Biochemist: The target is the sulfur carrier protein ThiS from Eubacteriales: MFVNGVLHTLEEPVSLKSFLEREGYNLTKIATEMDGQIVSKSLYENTIIYDSTQLEVVSFVGGG

The starting antibody Fv, numbered sequentially along each chain, is: VH: EVQLVQSGAEVKKPGESLKISCRGSGYTFDVNIIGWVRQMPGKGLEWMGIINVNDEAGRYSPSFQGQVTISADKSINTAYLQWSSLKASDTAMYYCARLPVLSPNPELRRPYWGQGTLVTVSS VL: DIQMTQSPSSLSASVGDRVTITCRASQSIYNFLNWYQQKPGKTPKLLIYAADNLESGVPSRFSGSGSGTDFTLTISSLQPEDFATYYCQQTKSMVTSSFGQGTKVEIK

Modelled complex:
């Protein structure tokens, strides 16, 4: 799978929430685009990602 | 019904400040990304940057970093585009667009565009 | 920064013609590409998303294809209401999204 254009090997399907937490993202301060679509945070727990998945993760951090 | 309503047309002089708005209605949820698009007279569409209204923090395309300020007021679901000192080259149509989000609500899975705000900067 | 190059910049065609517009990305954008139609004085209208998915309410004569760096919008049989300017947009990065320069389709 790809995260922000960088190859990641995903050995087994996991929830999007578990993946993002494992990668250290602050889920309250990000937006995630999965395979060309921005995903609502309400769907993170029930969305399963695969090694074929392409993610773009954008952090929104106020104050500079 | 999902709508984006932009503030009215502006006629300004060089050196003046300006803040234009894009107010969303008919939806609420945890991700609300508004993008700003410039179109100079007779020219194409240019992506300026985005803001997640819920976080009130903007992110910029490199060519627009430092040229304009993108901000928001989440209490009124409104995004802003502002200039501290307008130039004649800022004359353009400015659109806001809500980016589509994969959501249980199918109406949120498509983009919505504001009607545009024409900004004219001339002596 | 991902540059999008559209071809041609303009074309003249007749009603009923098959029209093909191409868009090339400076690096792979996978399938993160949208096609928009814009008529003078109007807000851009989404036609195709994720390279080849037809937006709801868009006529089936519009189709998209491609992946990676090379993408095509096809209008199988041009209609009078299709005379407009068409833009591709890469959405690989929502922050640094970019449009092609546009293709103006004019009546011959």
């Amino acid at each position: 799978m790809f995260v922000n254009g960088v190859l990641h090997t995903l050995e087994e399907p996991v929830s999007l929430k578990s993946f993002l937490e494992r990668e250290g993202y602050n889920l309250t301060k990000i937006a995630t685009e999965m395979d060309g679509q921005i995903v609502s945070k309400s769907l993170y727990e029930n969305t399963i990602i695969y090694d074929s998945t392409q993610l773009e993760v954008v952090s929104f951090v106020g104050g500079g | 019904e999902v709508q984006l309503v932009q503030s009215g047309a502006e006629v300004k002089k060089p050196g003046e400040s300006l803040k234009i708005s894009c107010r969303g209605s008919g939806y609420t949820f945890d991700v609300n990304i508004i993008g700003w698009v410039r179109q100079m007279p007779g020219k194409g569409l240019e992506w300026m940057g985005i803001i997640n209204v819920n976080d009130e923090a903007g992110r910029y395309s490199p060519s627009f970093q430092g040229q304009v300020t993108i901000s928001a007021d989440k209490s009124i679901n409104t995004a802003y585009l502002q200039w501290s000192s307008l130039k004649a080259s800022d004359t353009a149509m400015y659109y806001c667009a809500r980016l589509p989000v994969l959501s249980p609500n199918p109406e949120l899975r498509r983009p919505y565009w504001g009607q545009g705000t024409l900004v004219t900067v001339s002596s | 920064d991902i540059q999008m190059t559209q071809s041609p910049s303009s074309l003249s065609a007749s009603v009923g013609d098959r029209v093909t517009i191409t868009c090339r990305a400076s690096q792979s954008i996978y399938n993160f590409l949208n096609w928009y139609q814009q008529k003078p004085g109007k807000t851009p209208k989404l036609l195709i998303y994720a390279a080849d998915n037809l937006e709801s309410g868009v006529p089936s004569r519009f189709s998209g294809s491609g992946s990676g760096t090379d993408f095509t919008l096809t209008i199988s049989s041009l209609q009078p209401e299709d005379f407009a300017t068409y833009y591709c947009q890469q959405t690989k990065s929502m922050v640094t999204s970019s449009f092609g320069q546009g293709t103006k389709v004019e009546i011959k």

Structural biologist: Every structure and binding effect we discuss is inferred by computation, not observed.

Biochemist: Using H: for the heavy chain, L: for the light and no prefix for the target, what do H:I33P and H:S103R do together?

Structural biologist: Predicted affinity falls. H:I33, in CDR-H1, lies against I38 and F60, while H:S103, in CDR-H3, only grazes S40 and L43. The mutant has no reliable pose, so lost hydrophobic packing and crowding by arginine are both just possibilities.

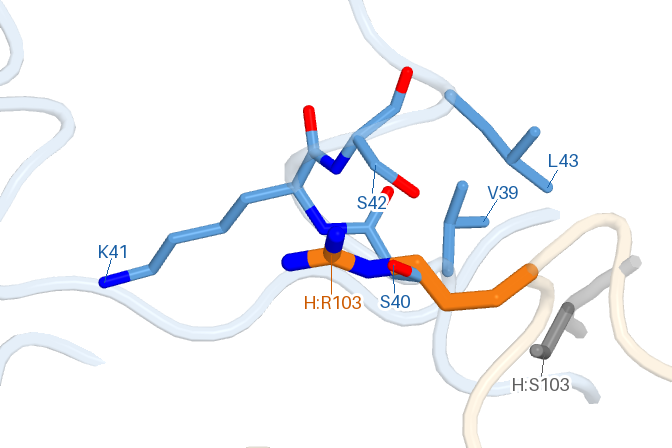
H:S103R overlaid on the earlier design's pose near V39 to L43, with the old side chain gray, the new one orange and target residues blue. Only one of the repeated predictions is pictured each time, with dashes for its possible hydrogen bonds; some don't hold up in repeat predictions, and the text doesn't count them.

Biochemist: What about H:R59N, in CDR-H2?

Structural biologist: It is predicted to be neutral. Like arginine, asparagine hydrogen-bonds to the S59 backbone and touches F60, suggesting that positive charge is dispensable here. The starting design remains the running best.

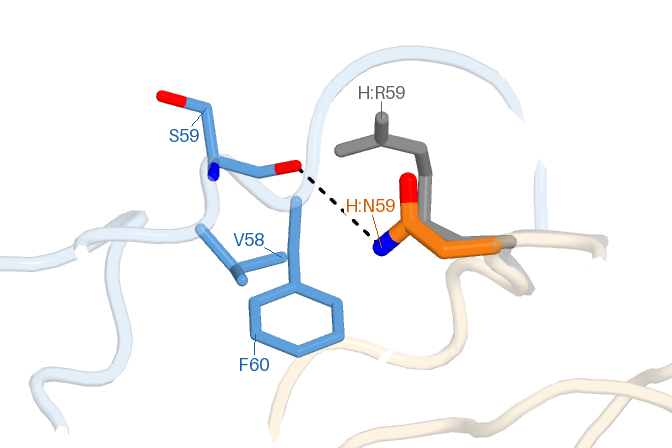
H:R59N beside V58, S59 and F60.

Biochemist: And H:D55L, in the same loop?

Structural biologist: The modelled interface improves, making this the running best. Aspartate forms a salt bridge with K29 and touches F60; leucine gives up the bridge and rests against T28, K29 and F60. Nonpolar contact with the lysine's hydrocarbon stem and the phenyl ring may be worth more than the charge pair. Elsewhere, L:Y30 gains a hydrogen bond to Q54, while some heavy-chain packing on V39, K41 and F60 drops away.

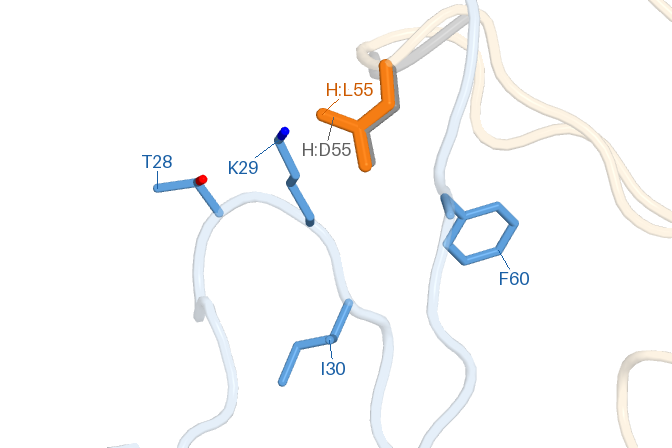
H:D55L with T28, K29, I30 and F60.

Biochemist: How does H:S103L with L:M94K fare?

Structural biologist: The pair is predicted to be severely damaging. L:M94, in CDR-L3, nestles among A31, E33, I38 and V58, and its backbone hydrogen-bonds to E33. Lysine would bring charge into that largely nonpolar patch, while leucine adds bulk near S40 and L43. With no credible pose, I cannot apportion the blame.

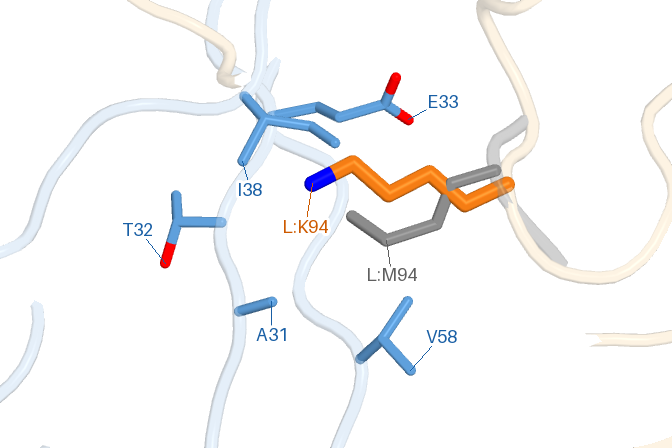
L:M94K superimposed on the earlier design's pose, with A31, T32, E33, I38 and V58.

Biochemist: Suppose CDR-H2 takes aromatics, H:L55F and H:R59Y.

Structural biologist: The calculation disfavors them. Phenylalanine still meets T28, K29 and F60, and tyrosine keeps arginine's contacts with V58, F60 and the S59 backbone. These unchanged partners do not explain the decline.

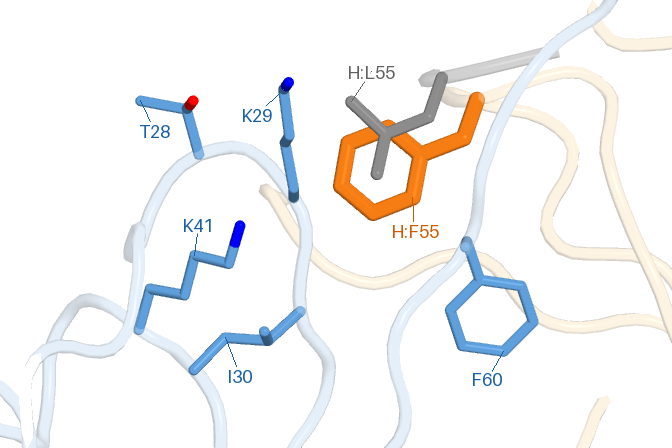
H:L55F with T28, K29, I30, K41 and F60.

Biochemist: What happens with H:I50Q alone?

Structural biologist: Predicted affinity falls sharply. H:I50, in CDR-H2, presses against F60, and with glutamine no trustworthy pose emerges. A polar amide is probably a poor substitute for a branched hydrocarbon beside that ring.

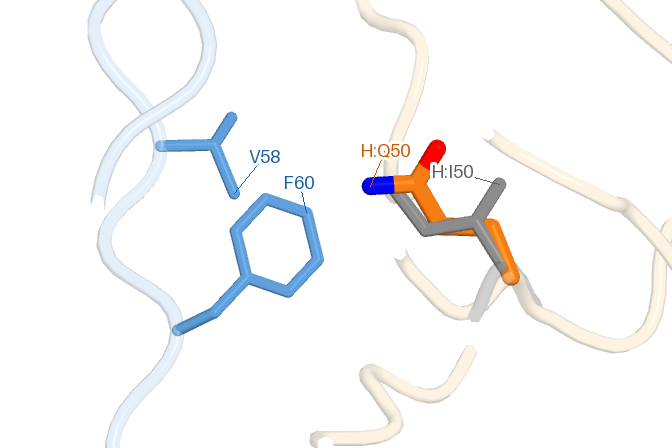
H:I50Q placed on the earlier design's pose, near V58 and F60.

Biochemist: What of H:F29L, in CDR-H1, with L:S97R, in CDR-L3?

Structural biologist: This mutant is predicted to be beneficial and becomes the running best. Serine has no lasting target contact, but arginine reaches E33 and forms a salt bridge. H:29 stays off the target with either residue, while nearby H:V31 gains packing on I38, and H:I33 on I38 and F60. The bridge is a plausible cause, though the leucine could help by adjusting its loop.

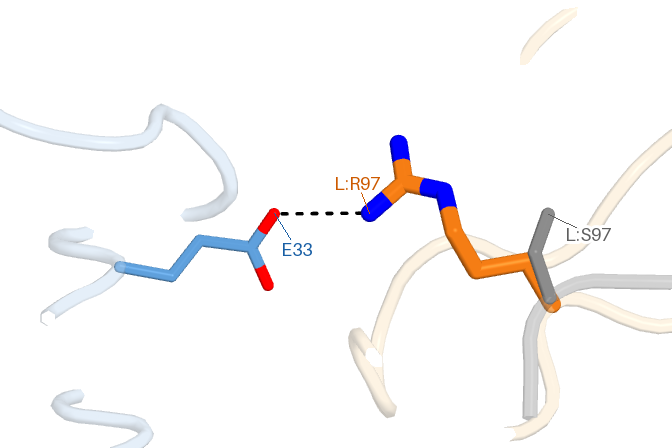
L:S97R next to E33.

Biochemist: How about H:A57G with H:L102I?

Structural biologist: The modelled interface deteriorates greatly. H:A57, in CDR-H2, sits against F60, whereas glycine only brushes F60 and G62. In CDR-H3, isoleucine preserves the backbone hydrogen bonds of H:L102 with I38 and S40, and its contact with Q37, but trades L43 for V39. Either the missing methyl or the branching nearer the backbone could be costly.

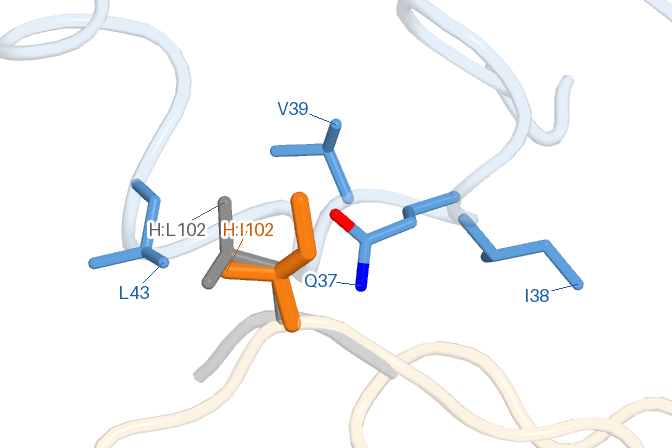
H:L102I alongside Q37, I38, V39 and L43.

Biochemist: And H:P104D with H:L108N, both in CDR-H3?

Structural biologist: They are favored by the calculation, and both carry forward in the running best. Proline leans on L43, which aspartate scarcely reaches, and H:108 has no stable target contact before or after. H:I33 also loses I38, and H:L102 loses L43. The contacts don't account for the gain; an effect on loop shape is only a guess.

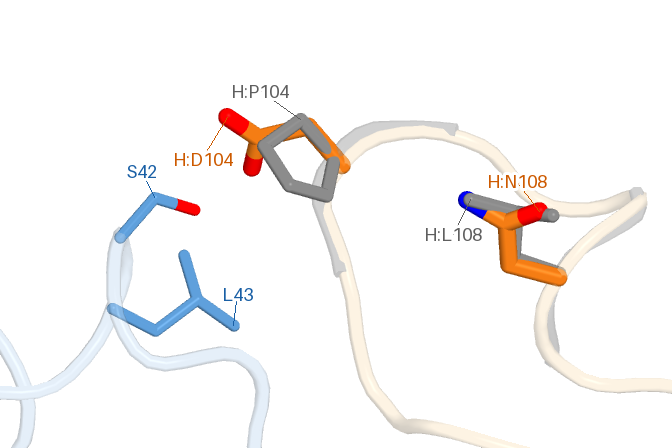
H:P104D and H:L108N, shown with S42 and L43.

Biochemist: What do L:N31K and L:F32L do in CDR-L1?

Structural biologist: Predicted affinity hardly moves, so the running best stands. L:31 has no persistent contact either way. L:F32 covers D35 and G36, while leucine retains just G36. L:Y30 loses its hydrogen bond to Q54, perhaps offset by H:I33 regaining I38 and the L:M94 backbone bonding to E33.

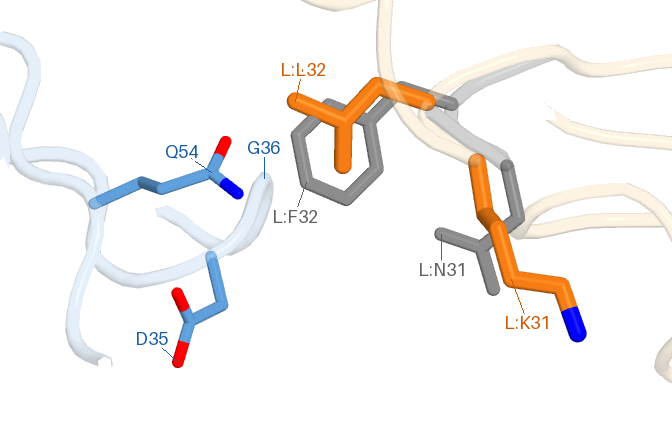
L:F32L and L:N31K with D35, G36 and Q54.

Biochemist: And if L:F32L comes with H:R109H instead?

Structural biologist: That is predicted to be tolerated, without displacing the running best. Here leucine covers both D35 and G36, and H:109, in CDR-H3, stays clear of the target with either residue. Again the hydrogen bond from L:Y30 to Q54 goes and H:I33 regains I38. The ring at L:32 seems optional.

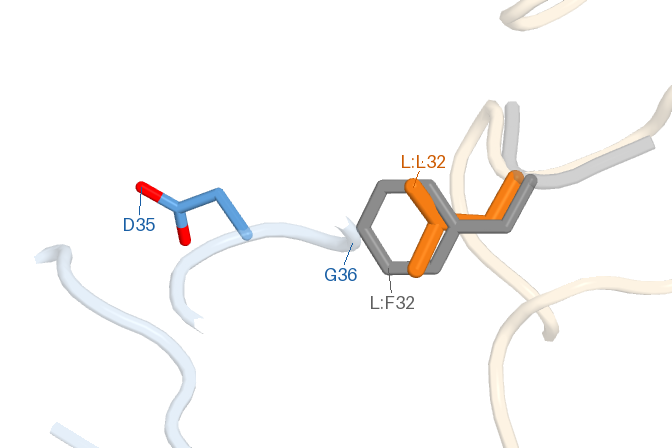
L:F32L beside D35 and G36.

Biochemist: What is the outcome for H:D30N with H:L99W?

Structural biologist: They are predicted to be strongly deleterious. H:D30, in CDR-H1, hydrogen-bonds to S40 and the backbone of K41 and S42, at the start of a helix, where negative charge is often welcome. H:L99, in CDR-H3, contacts I38. Removing the charge or forcing in tryptophan might each do harm, but there is no dependable pose to inspect.

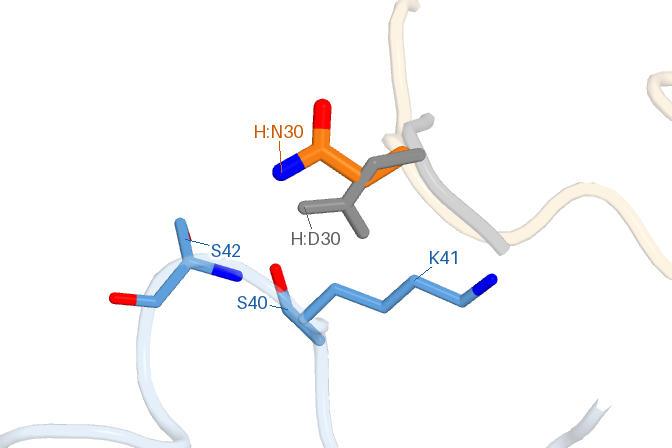
H:D30N overlaid on the earlier design's pose, with S40, K41 and S42.

Biochemist: How does H:L102Y with L:Y30G compare?

Structural biologist: The calculation finds it about even, and neither change is kept. Tyrosine maintains the backbone pairing of H:102 with I38 and S40 and adds contact with Q37 and L43. Glycine gives up both the hydrogen bond and the packing between L:Y30 and Q54. A gain may cancel a loss, or both may be minor.

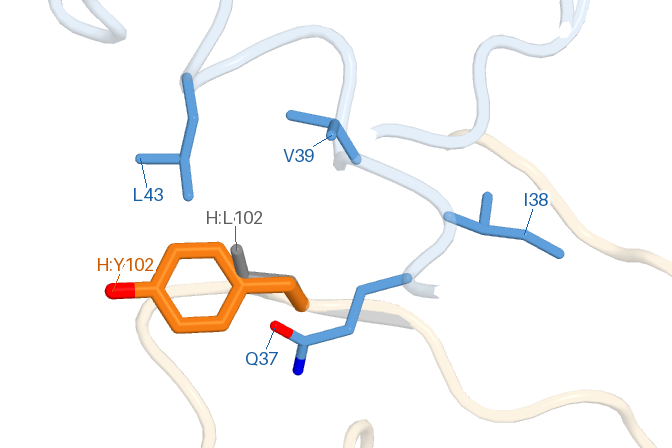
H:L102Y with Q37, I38, V39 and L43.

Biochemist: What about H:L29D with H:A57G?

Structural biologist: Predicted affinity falls. Aspartate hydrogen-bonds to S40, where leucine has no regular contact, but neighboring H:D30 loses its packing on S40 and its bond to the S42 backbone. H:V31 loses I38, though H:I33 picks it up and L:M94 gains T32. Glycine again nearly lets go of F60. The new bond may come at the expense of existing ones.

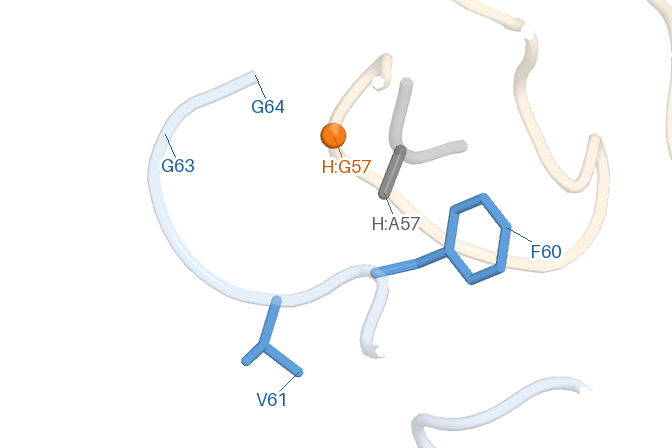
H:A57G near F60, V61, G63 and G64.

Biochemist: And H:I33F with L:T91I?

Structural biologist: The calculation heavily disfavors this mutant. In the running best, H:I33 touches F60, and L:T91, in CDR-L3, just skims E33. No convincing pose results. Since the mutant with proline at H:33 also lacks one, that site may need isoleucine's shape, but both mutants carry a second change.

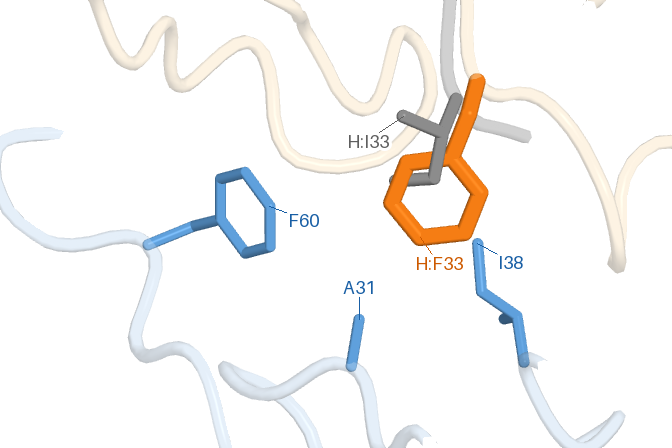
H:I33F superimposed on the earlier design's pose, with A31, I38 and F60.

Biochemist: What comes of H:L55N with H:L102D?

Structural biologist: There is a steep drop in predicted affinity. Asparagine keeps F60 and hydrogen-bonds to the T28 backbone, but loses leucine's packing on K29. Aspartate at H:102 touches Q37 and keeps the backbone bond with I38, but not with S40. Both sites may prefer nonpolar bulk, although only H:55 has support from an isolated change.

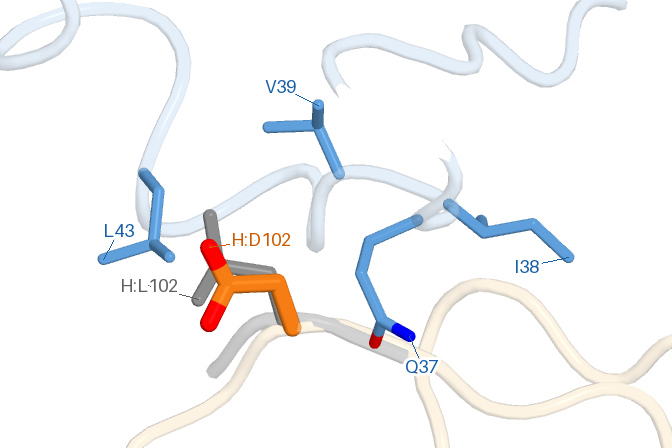
H:L102D beside Q37, I38, V39 and L43.

Biochemist: How do H:V31F and H:N52D fare?

Structural biologist: They are predicted to be highly damaging. Valine, in CDR-H1, fits against A31, I38 and K41; phenylalanine meets I38 and S40 instead. In CDR-H2, aspartate retains asparagine's F60 contact and adds a salt bridge with K41. Meanwhile H:D30, although bonding to S42, loses its packing on S40 and K41 and its bond to the K41 backbone. That disturbance may outweigh the new bridge.

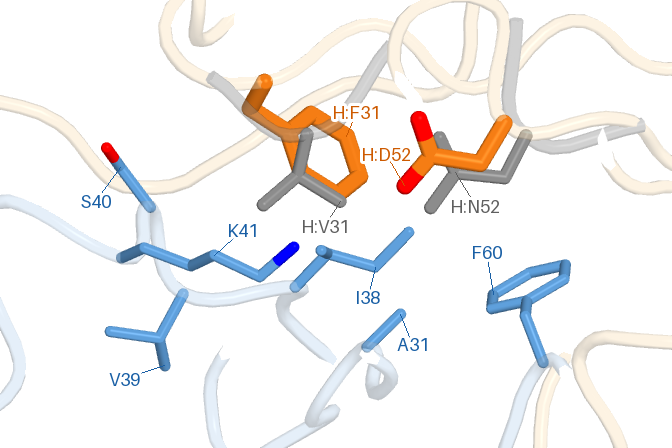
H:V31F and H:N52D with A31, I38, V39, S40, K41 and F60.

Biochemist: What about H:A57G and H:L102I again, now that H:P104D and H:L108N are present?

Structural biologist: The modelled interface deteriorates, though by less than before. Isoleucine keeps the backbone bonds with I38 and S40 and adds Q37, and L:M94 gains T32, but glycine is once more almost out of reach of F60. Every mutant containing H:A57G is disfavored, which suggests the methyl matters, though that change never appears alone.

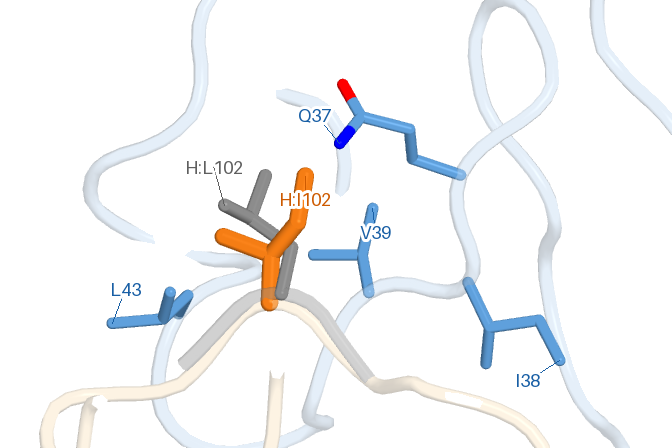
H:L102I shown with Q37, I38, V39 and L43.

Biochemist: Which design is best overall?

Structural biologist: The one carrying H:F29L, H:D55L, H:P104D, H:L108N and L:S97R. Its predicted affinity is far above that of the start, with moderate confidence in the modelled interface.

Its sequence is: VH: EVQLVQSGAEVKKPGESLKISCRGSGYTLDVNIIGWVRQMPGKGLEWMGIINVNLEAGRYSPSFQGQVTISADKSINTAYLQWSSLKASDTAMYYCARLPVLSDNPENRRPYWGQGTLVTVSS VL: DIQMTQSPSSLSASVGDRVTITCRASQSIYNFLNWYQQKPGKTPKLLIYAADNLESGVPSRFSGSGSGTDFTLTISSLQPEDFATYYCQQTKSMVTRSFGQGTKVEIK

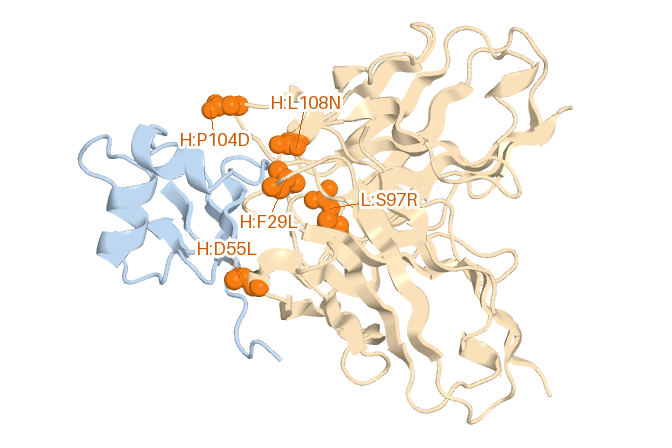
The whole final complex, with the target pale blue, the binder pale orange and side chains that differ from the start as orange spheres.

Biochemist: So what does this target want from a binder?

Structural biologist: The predictions favor a close, mostly nonpolar fit around F60, from H:I33, H:I50, H:L55 and H:A57, with H:N52 alongside. The clearest evidence is for leucine over aspartate at H:55 and isoleucine over glutamine at H:50. The favored designs also surround I38 with aliphatic side chains from H:V31, H:L99, H:V101 and L:M94.

Their polar anchors are H:D30 at S40 to S42, the H:102 backbone paired with I38 and S40, and L:R97 opposite E33. There appears to be latitude for asparagine at H:59, tyrosine at H:102 and leucine at L:32.

The predictions argue against glutamine at H:50 and, less certainly because the changes come in pairs, against glycine at H:57, large rings at H:31, H:33 or H:99, charge at L:94 or H:102, and new polar contacts that unsettle H:D30.